# Shaping a Minibinder for a Chagasin Domain

The target is a chagasin domain-containing protein of proteinase inhibitor family I42, from Alphaproteobacteria; the sequence here may be just one domain of it. The site consists mostly of loops, including a stretch of proline, leucines and glycine flanked by arginines.

Target sequence: MRAWFVALALICAGPMAMAQTTPLAAPSPEGAIRVAASQDGEMVHAPVGSAIALELQATASTGTSWSVAQKPDNLGEPTQLSGPTSQNAGGRPLLGAPRWQVFVFDVSAAGGGPLVLEKKGRDGAVVETFTINVMAH

Our starting design is a helical minibinder of 84 residues: MKELKELLELVEEGYFEEALKKSKEIVKKYPDDKYIAVYAQLRLEVEGVIESEEMLNAMKKYFGDDPFNQDKFYETLEKLAEEQ

Predicted complex (target, then binder):
Amino acid sequence: MRAWFVALALICAGPMAMAQTTPLAAPSPEGAIRVAASQDGEMVHAPVGSAIALELQATASTGTSWSVAQKPDNLGEPTQLSGPTSQNAGGRPLLGAPRWQVFVFDVSAAGGGPLVLEKKGRDGAVVETFTINVMAH
Amino acid sequence: MKELKELLELVEEGYFEEALKKSKEIVKKYPDDKYIAVYAQLRLEVEGVIESEEMLNAMKKYFGDDPFNQDKFYETLEKLAEEQ
């Protein structure tokens, strides 16, 4: 986890100086159980027959991307969806910003276990991990 | 040019992977610095790679020293889309 930096409060009352960006939602399939990056380390319950969407972010322009390191047998091989995380005031995607990297797993059977993903840089070094414990019924 | 209008639409919709593919095709047909600059920017956004000094120089020529200059990238692409 990143270190916390103290920032000056109360700049939000400033002159709406072209805040410039609007966040965009992850492109997860409708009806999927959405799992945010903030749920790292949590248990996720899912019915058999549902889909789990892990809504992760990576910045390819810095050479980082996520991949699956460990998957319980009751989840299918993931499909990946990508998309912008933000747009500028003109409604266009921001260059250089993180992009969504959404991993979608079908839940094919009861059971579960750890689902582990790793964010790696160009040299293959793991720079971040994400883990949930899947419990399917 | 129609191809560049289609490219701009892909970028505006956030389909950067498809845009990269189209921009590569455009450079193969028209290997001009302006098209190389757009391709290089998309290559950086999608794959995080600048493979050659030629690509870097084209980006600097059209977008300046900041490879993430939003305004110059979009202005360049709009202008190219309108030049037919």

Every structure and outcome here comes from comparing computed models of the interface, with nothing measured. Each round edits the incumbent, the best design so far.

## Round 1

If you try F16L with E47S, what do you anticipate for binding? A steep predicted decline, so the starting design stays.

The binder's Phe16, in helix 2, rests against target Pro93, Leu95 and Arg99, while its Glu47, in helix 3, only grazes target Ala60. The variant cannot be placed reliably. Losing the aromatic ring is the likelier cause, though neither edit is isolated.

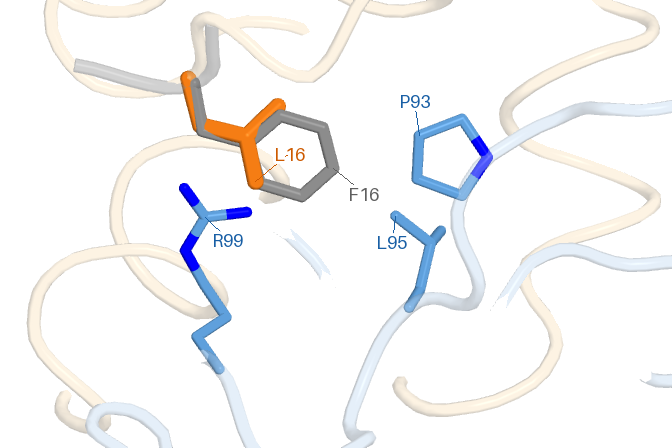
F16L overlaid on the earlier pose, with the old side chain gray, the new one orange, and target Pro93, Leu95 and Arg99 blue. These views use one predicted model apiece and draw its polar contacts as dashes; a bond that most other predictions lack is treated as absent in the text.

## Round 2

Is there any binding benefit from E12S? Essentially no benefit or harm is predicted, and the incumbent stays.

In the binder's helix 1, Glu12 lies against target Arg92 and forms a salt bridge with it. Serine offers a hydrogen bond instead, apparently a fair exchange.

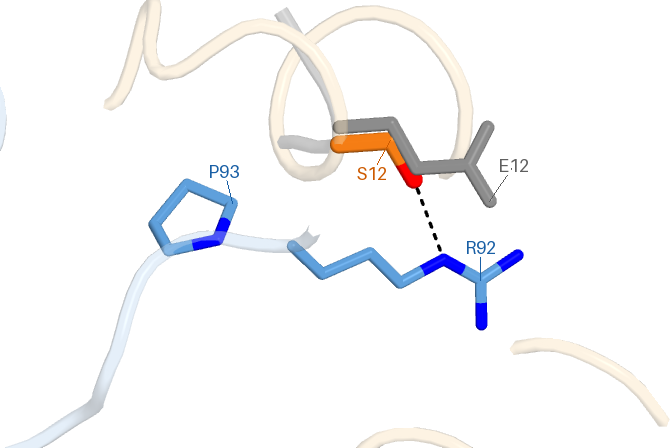
E12S beside target Arg92 and Pro93, with the old binder overlaid on the new pose.

## Round 3

Suppose I say V11I would impair recognition of the target. True? True, predicted recognition is impaired, and we keep valine.

The binder's Val11, in helix 1, just brushes target Pro93. Isoleucine adds only a methylene, yet the binder's placement becomes uncertain. So faint a contact does not explain the result.

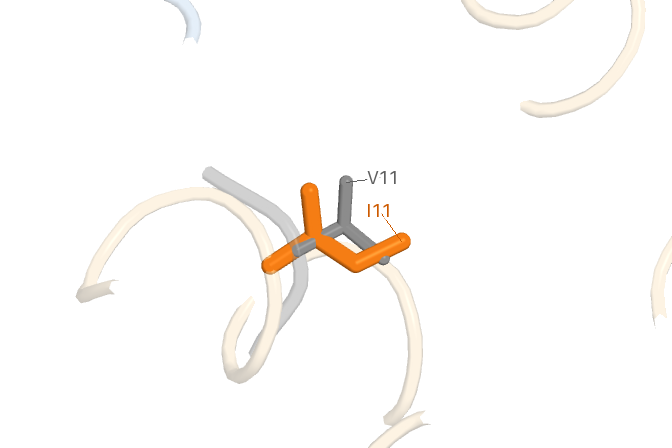
V11I overlaid on the earlier pose, with no target residue near enough to draw.

## Round 4

Would G14E with F73Y leave the design binding any differently from the incumbent? Yes, far more weakly in the model, so both are dropped.

The binder's loop residue Gly14 hydrogen-bonds through its backbone to target Arg99, and its Phe73, in helix 5, meets target Leu95. No dependable arrangement emerges afterward. Added charge in the loop or a hydroxyl beside leucine could each be responsible.

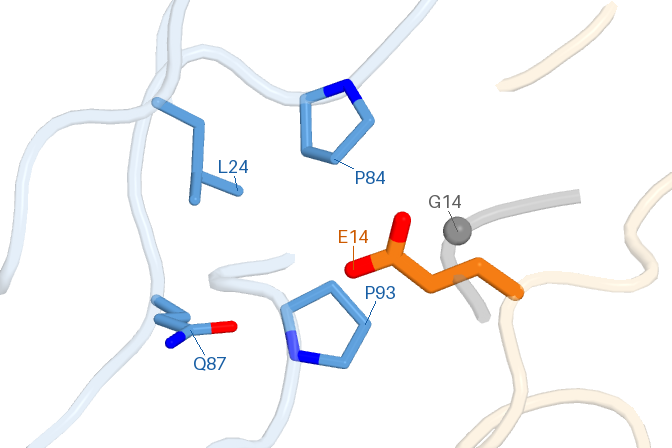
G14E near target Leu24, Pro84, Gln87 and Pro93.

## Round 5

Tell me plainly, does Q70N help or harm binding? It helps greatly, by prediction, and gives us a new incumbent.

Like glutamine before it, Asn70 in the binder's helix 5 nestles against target Leu94 and Leu95 and hydrogen-bonds to the Leu95 backbone. Binder Glu45 also gains contact with target Arg99. Perhaps the shorter amide lets the partners settle closer, though the contacts hardly explain so large a gain.

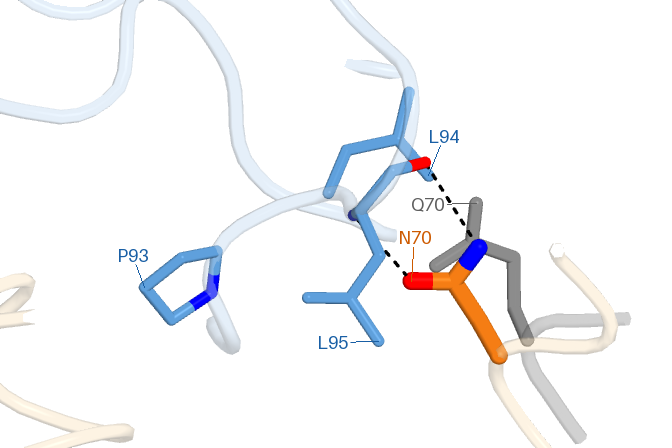
Q70N beside target Pro93, Leu94 and Leu95.

## Round 6

What would you expect from E45I together with F73Y? A large decline in computed binding, so neither is kept.

Glu45, in the binder's helix 3, touches target Leu95 and Arg99 and hydrogen-bonds to the Gly96 backbone. Isoleucine's side chain cannot make that bond, and the variant has no convincing placement. Still, tyrosine again replaces the phenylalanine facing target Leu95, so we cannot assign blame.

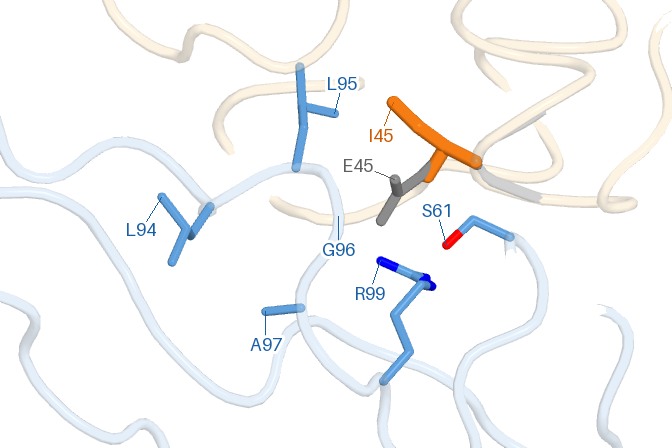
E45I overlaid on the earlier pose near target Leu95, Gly96 and Arg99.

## Round 7

Does binding gain anything from Q41A with E47D? Yes, there is a predicted benefit, and both join the incumbent.

Both sit in the binder's helix 3. Gln41 by now only skims target Leu95, and alanine makes no lasting contact; position 47 grazes target Ala60 before and after. Meanwhile, binder Phe68 picks up contact with target Leu95. Trimming these peripheral side chains may help the rest seat itself.

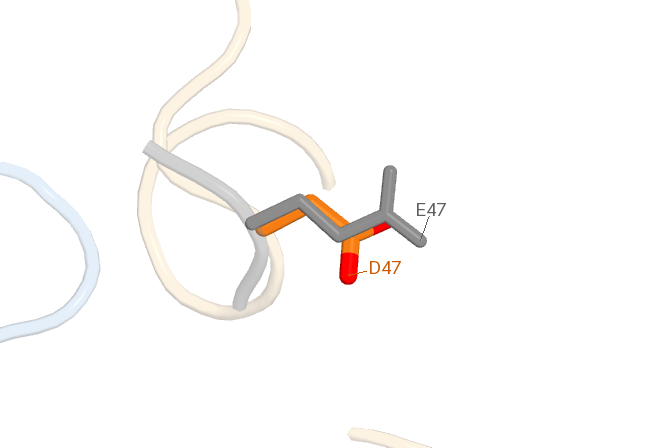
E47D, with no target residue close enough to show.

## Round 8

Here is a claim: G14L with E45D would impair recognition. True? Not true; modelled recognition improves, and we carry both forward.

The binder's Gly14 has only glancing contacts at this stage, whereas leucine leans on target Leu24 and Pro93. Binder Asp45 keeps the contact with target Leu95 and the bond to Gly96, and forms a salt bridge with Arg99.

Elsewhere, binder Val11 and Leu42 engage target Pro93 and Leu95 respectively, while binder Glu17 loses its links to target Ser82 and Arg99. Better hydrophobic coverage and the relocated charge pair may both contribute.

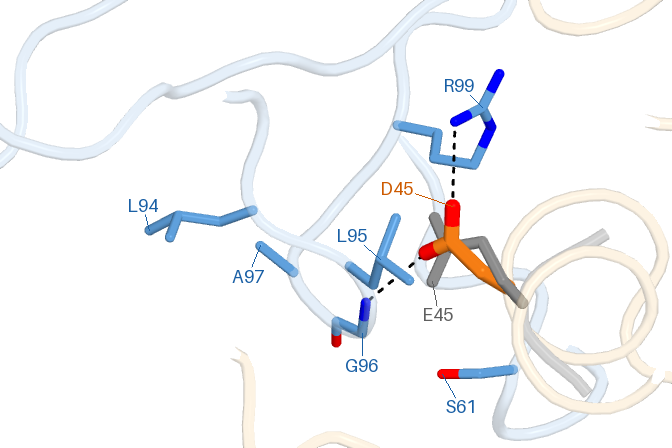
E45D among target Leu95, Gly96 and Arg99.

## Round 9

Would Y74P with E78L change how the design binds? Yes, it is expected to bind far more weakly, and the incumbent stands.

In the binder's helix 5, Tyr74 and Glu78 both flank target Arg92. Glutamate pairs with its charge, while tyrosine hydrogen-bonds to the target's Pro93 backbone. The replacements can do neither, and proline may distort the helix. The model finds no trustworthy fit.

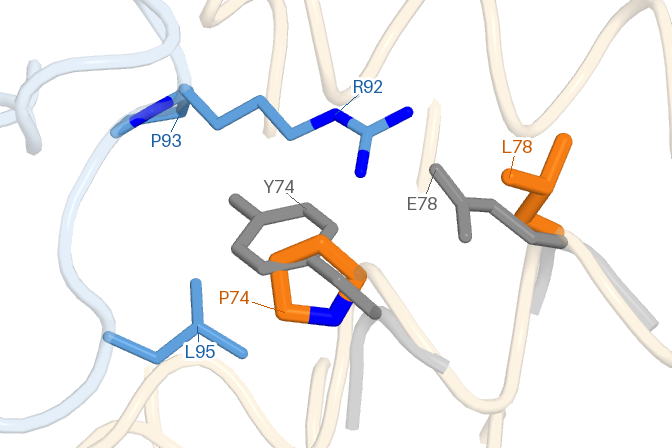
Y74P and E78L overlaid on the earlier pose near target Arg92, Pro93 and Leu95.

## Round 10

Do L14V and F73W together help or harm? They harm predicted binding badly, and both are discarded.

Binder Val14 touches target Pro84 in place of Leu24 and Pro93. Binder Trp73 still meets target Leu95, now joined by Tyr74, but the binder's Val11 and Leu42 lose their contacts. A shorter loop side chain, a bulkier ring, or both may unsettle the fit.

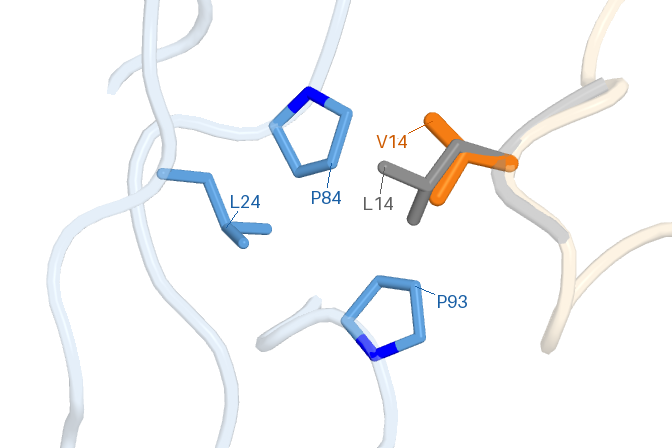
L14V near target Leu24, Pro84 and Pro93.

## Round 11

If you try G48E, what happens to binding? The prediction is a sharp decline, so glycine stays.

Gly48, in a binder loop, hydrogen-bonds through its backbone to target Arg122. With glutamate, the complex cannot be modelled with confidence. The loop may need glycine's backbone freedom, or lack room for a side chain.

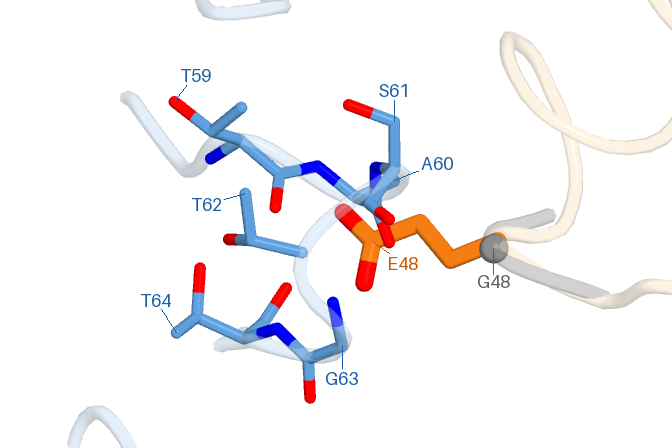
G48E overlaid on the earlier pose beside target Thr59 through Thr64.

## Round 12

Any binding benefit from V11M with F16H? None. The pair is a predicted liability, and we leave it behind.

Binder Met11 keeps valine's contact with target Pro93. Binder His16 retains target Pro84 and Pro93 and hydrogen-bonds to Arg99, but gives up Leu95. The binder's Glu17 also regains its bond to target Ser82. These polar gains may not repay the lost hydrophobic contact, although methionine could contribute too.

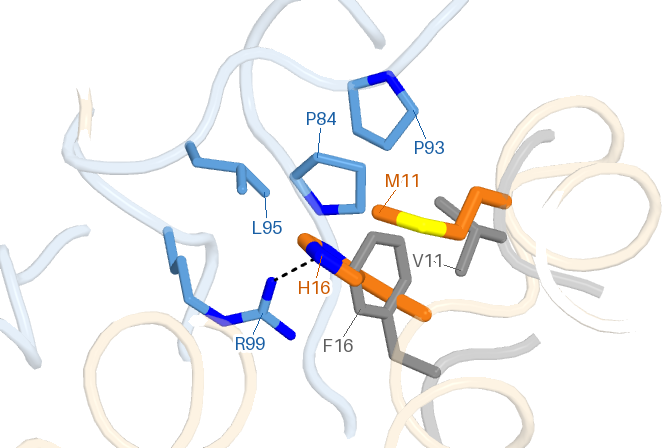
F16H and V11M with target Pro84, Pro93, Leu95 and Arg99.

## Round 13

True or false: L42F with D47W would impair recognition? True, and severely so in the model. The incumbent holds.

In the binder's helix 3, Phe42 meets target Leu95 as leucine does, and Trp47 still scarcely reaches target Ala60. Binder Leu8 gains target Arg92, but binder Phe16 loses Leu95. The added bulk plausibly displaces a useful neighbor.

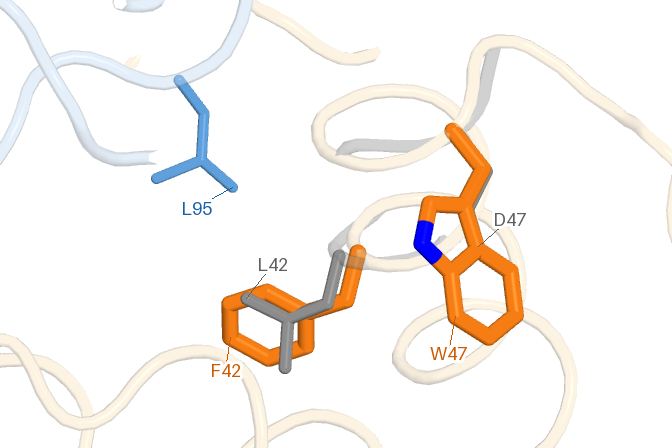
L42F and D47W with target Leu95.

## Round 14

Would L14G with E78K make any difference to binding? Yes, it is predicted to weaken, so neither edit survives.

Glycine gives up the binder's hold on target Leu24 and only brushes Pro84 and Pro93. Binder Lys78 puts a positive charge near target Arg92, replacing a salt bridge. The binder's Val11 loses target Pro93, although its Phe16 gains target Leu94 and Arg99. Repulsion and lost packing are both credible causes.

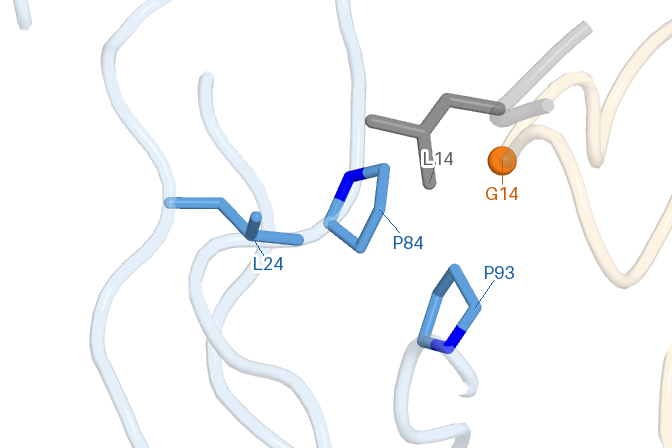
L14G near target Leu24, Pro84 and Pro93.

## Round 15

Give me your verdict on F68K with Y74L: help or harm? Great harm to computed binding, so we keep the incumbent.

The binder's loop residue Phe68 covers target Ser61, Leu95 and Gly96, while its Tyr74 engages target Arg92 and the Pro93 backbone. The variant's position is unresolved. Lysine probably suits the leucine surface poorly, and Leu74 lacks tyrosine's hydrogen-bonding hydroxyl.

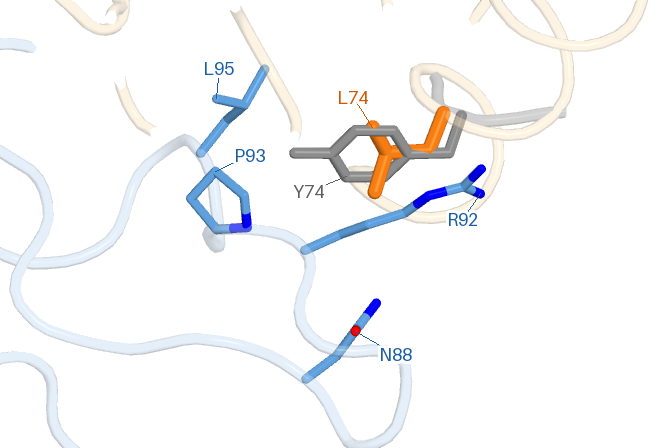
Y74L overlaid on the earlier pose near target Asn88, Arg92, Pro93 and Leu95.

## Round 16

What outcome do you anticipate for D45Q? A large drop in predicted binding, and aspartate remains.

The binder's Asp45 ties together target Leu95, the Gly96 backbone and Arg99. Glutamine can still hydrogen-bond, but it is longer and neutral, and no reliable complex results. Since the similarly long glutamate is tolerated in earlier designs, charge seems the likelier issue.

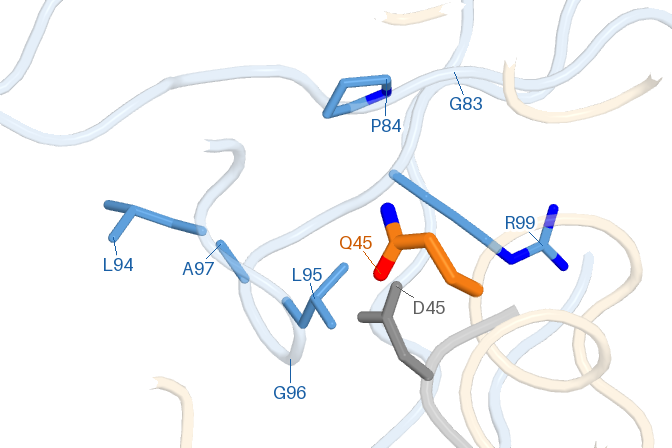
D45Q near target Leu95, Gly96 and Arg99.

## Round 17

Does E12D bring any binding benefit? None; it is a liability in the model, and glutamate stays.

Binder Asp12 preserves the salt bridge to target Arg92, but neighboring Val11 loses target Pro93. Serine is tolerated here in round 2, so shortness alone is a poor explanation. Perhaps maintaining the bridge with less reach shifts helix 1.

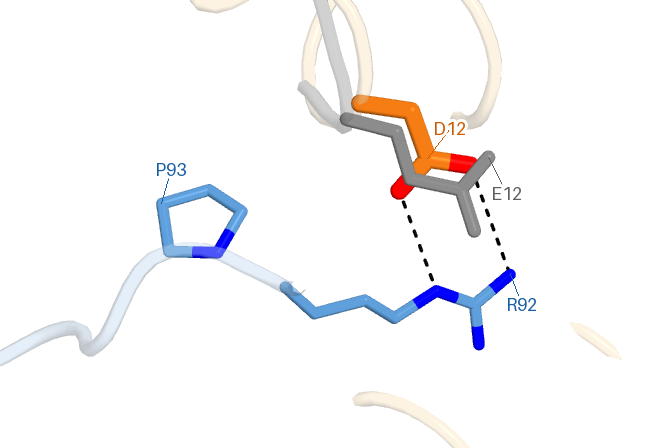
E12D beside target Arg92 and Pro93.

## What This Target Wants

The best design comes from round 8 and carries G14L, Q41A, E45D, E47D and Q70N. Its predicted binding is far better than the start's, and its interface is modelled with confidence.

Final sequence: MKELKELLELVEELYFEEALKKSKEIVKKYPDDKYIAVYAALRLDVDGVIESEEMLNAMKKYFGDDPFNNDKFYETLEKLAEEQ

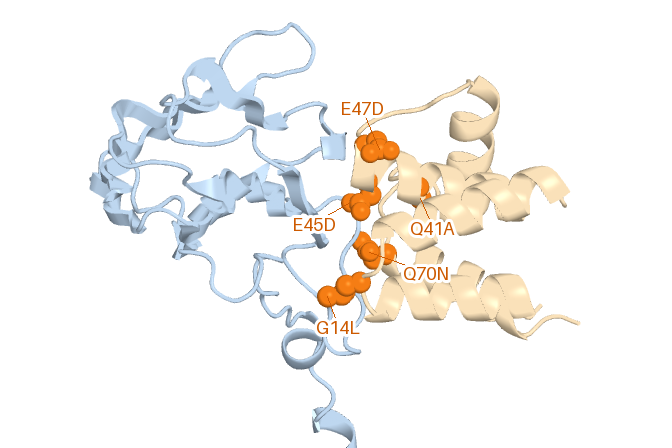
The final complex, with the target pale blue, the binder pale orange, and side chains that differ from the start as orange spheres.

The predictions favor a fitted hydrophobic cradle around target Leu95, built from binder Phe16, Leu42, Phe68 and Phe73. Binder Val11 and Leu14 extend that cover over target Pro93, with the leucine also reaching target Leu24.

They also favor well-placed polar groups. The clearest evidence supports a short amide at binder position 70, bonding to the target's Leu95 backbone, and a carboxylate at 45, facing target Gly96 and Arg99. Binder Gly48 keeps its backbone bond to target Arg122, while Tyr74 and Glu78, tested only in paired edits, hold target Arg92.

The predictions argue against neutralizing binder position 45, putting glutamate at 48, or enlarging Val11. With less certainty, they also disfavor extra bulk around target Leu95, replacing the binder's contacting aromatic residues, and positive charge beside target Arg92.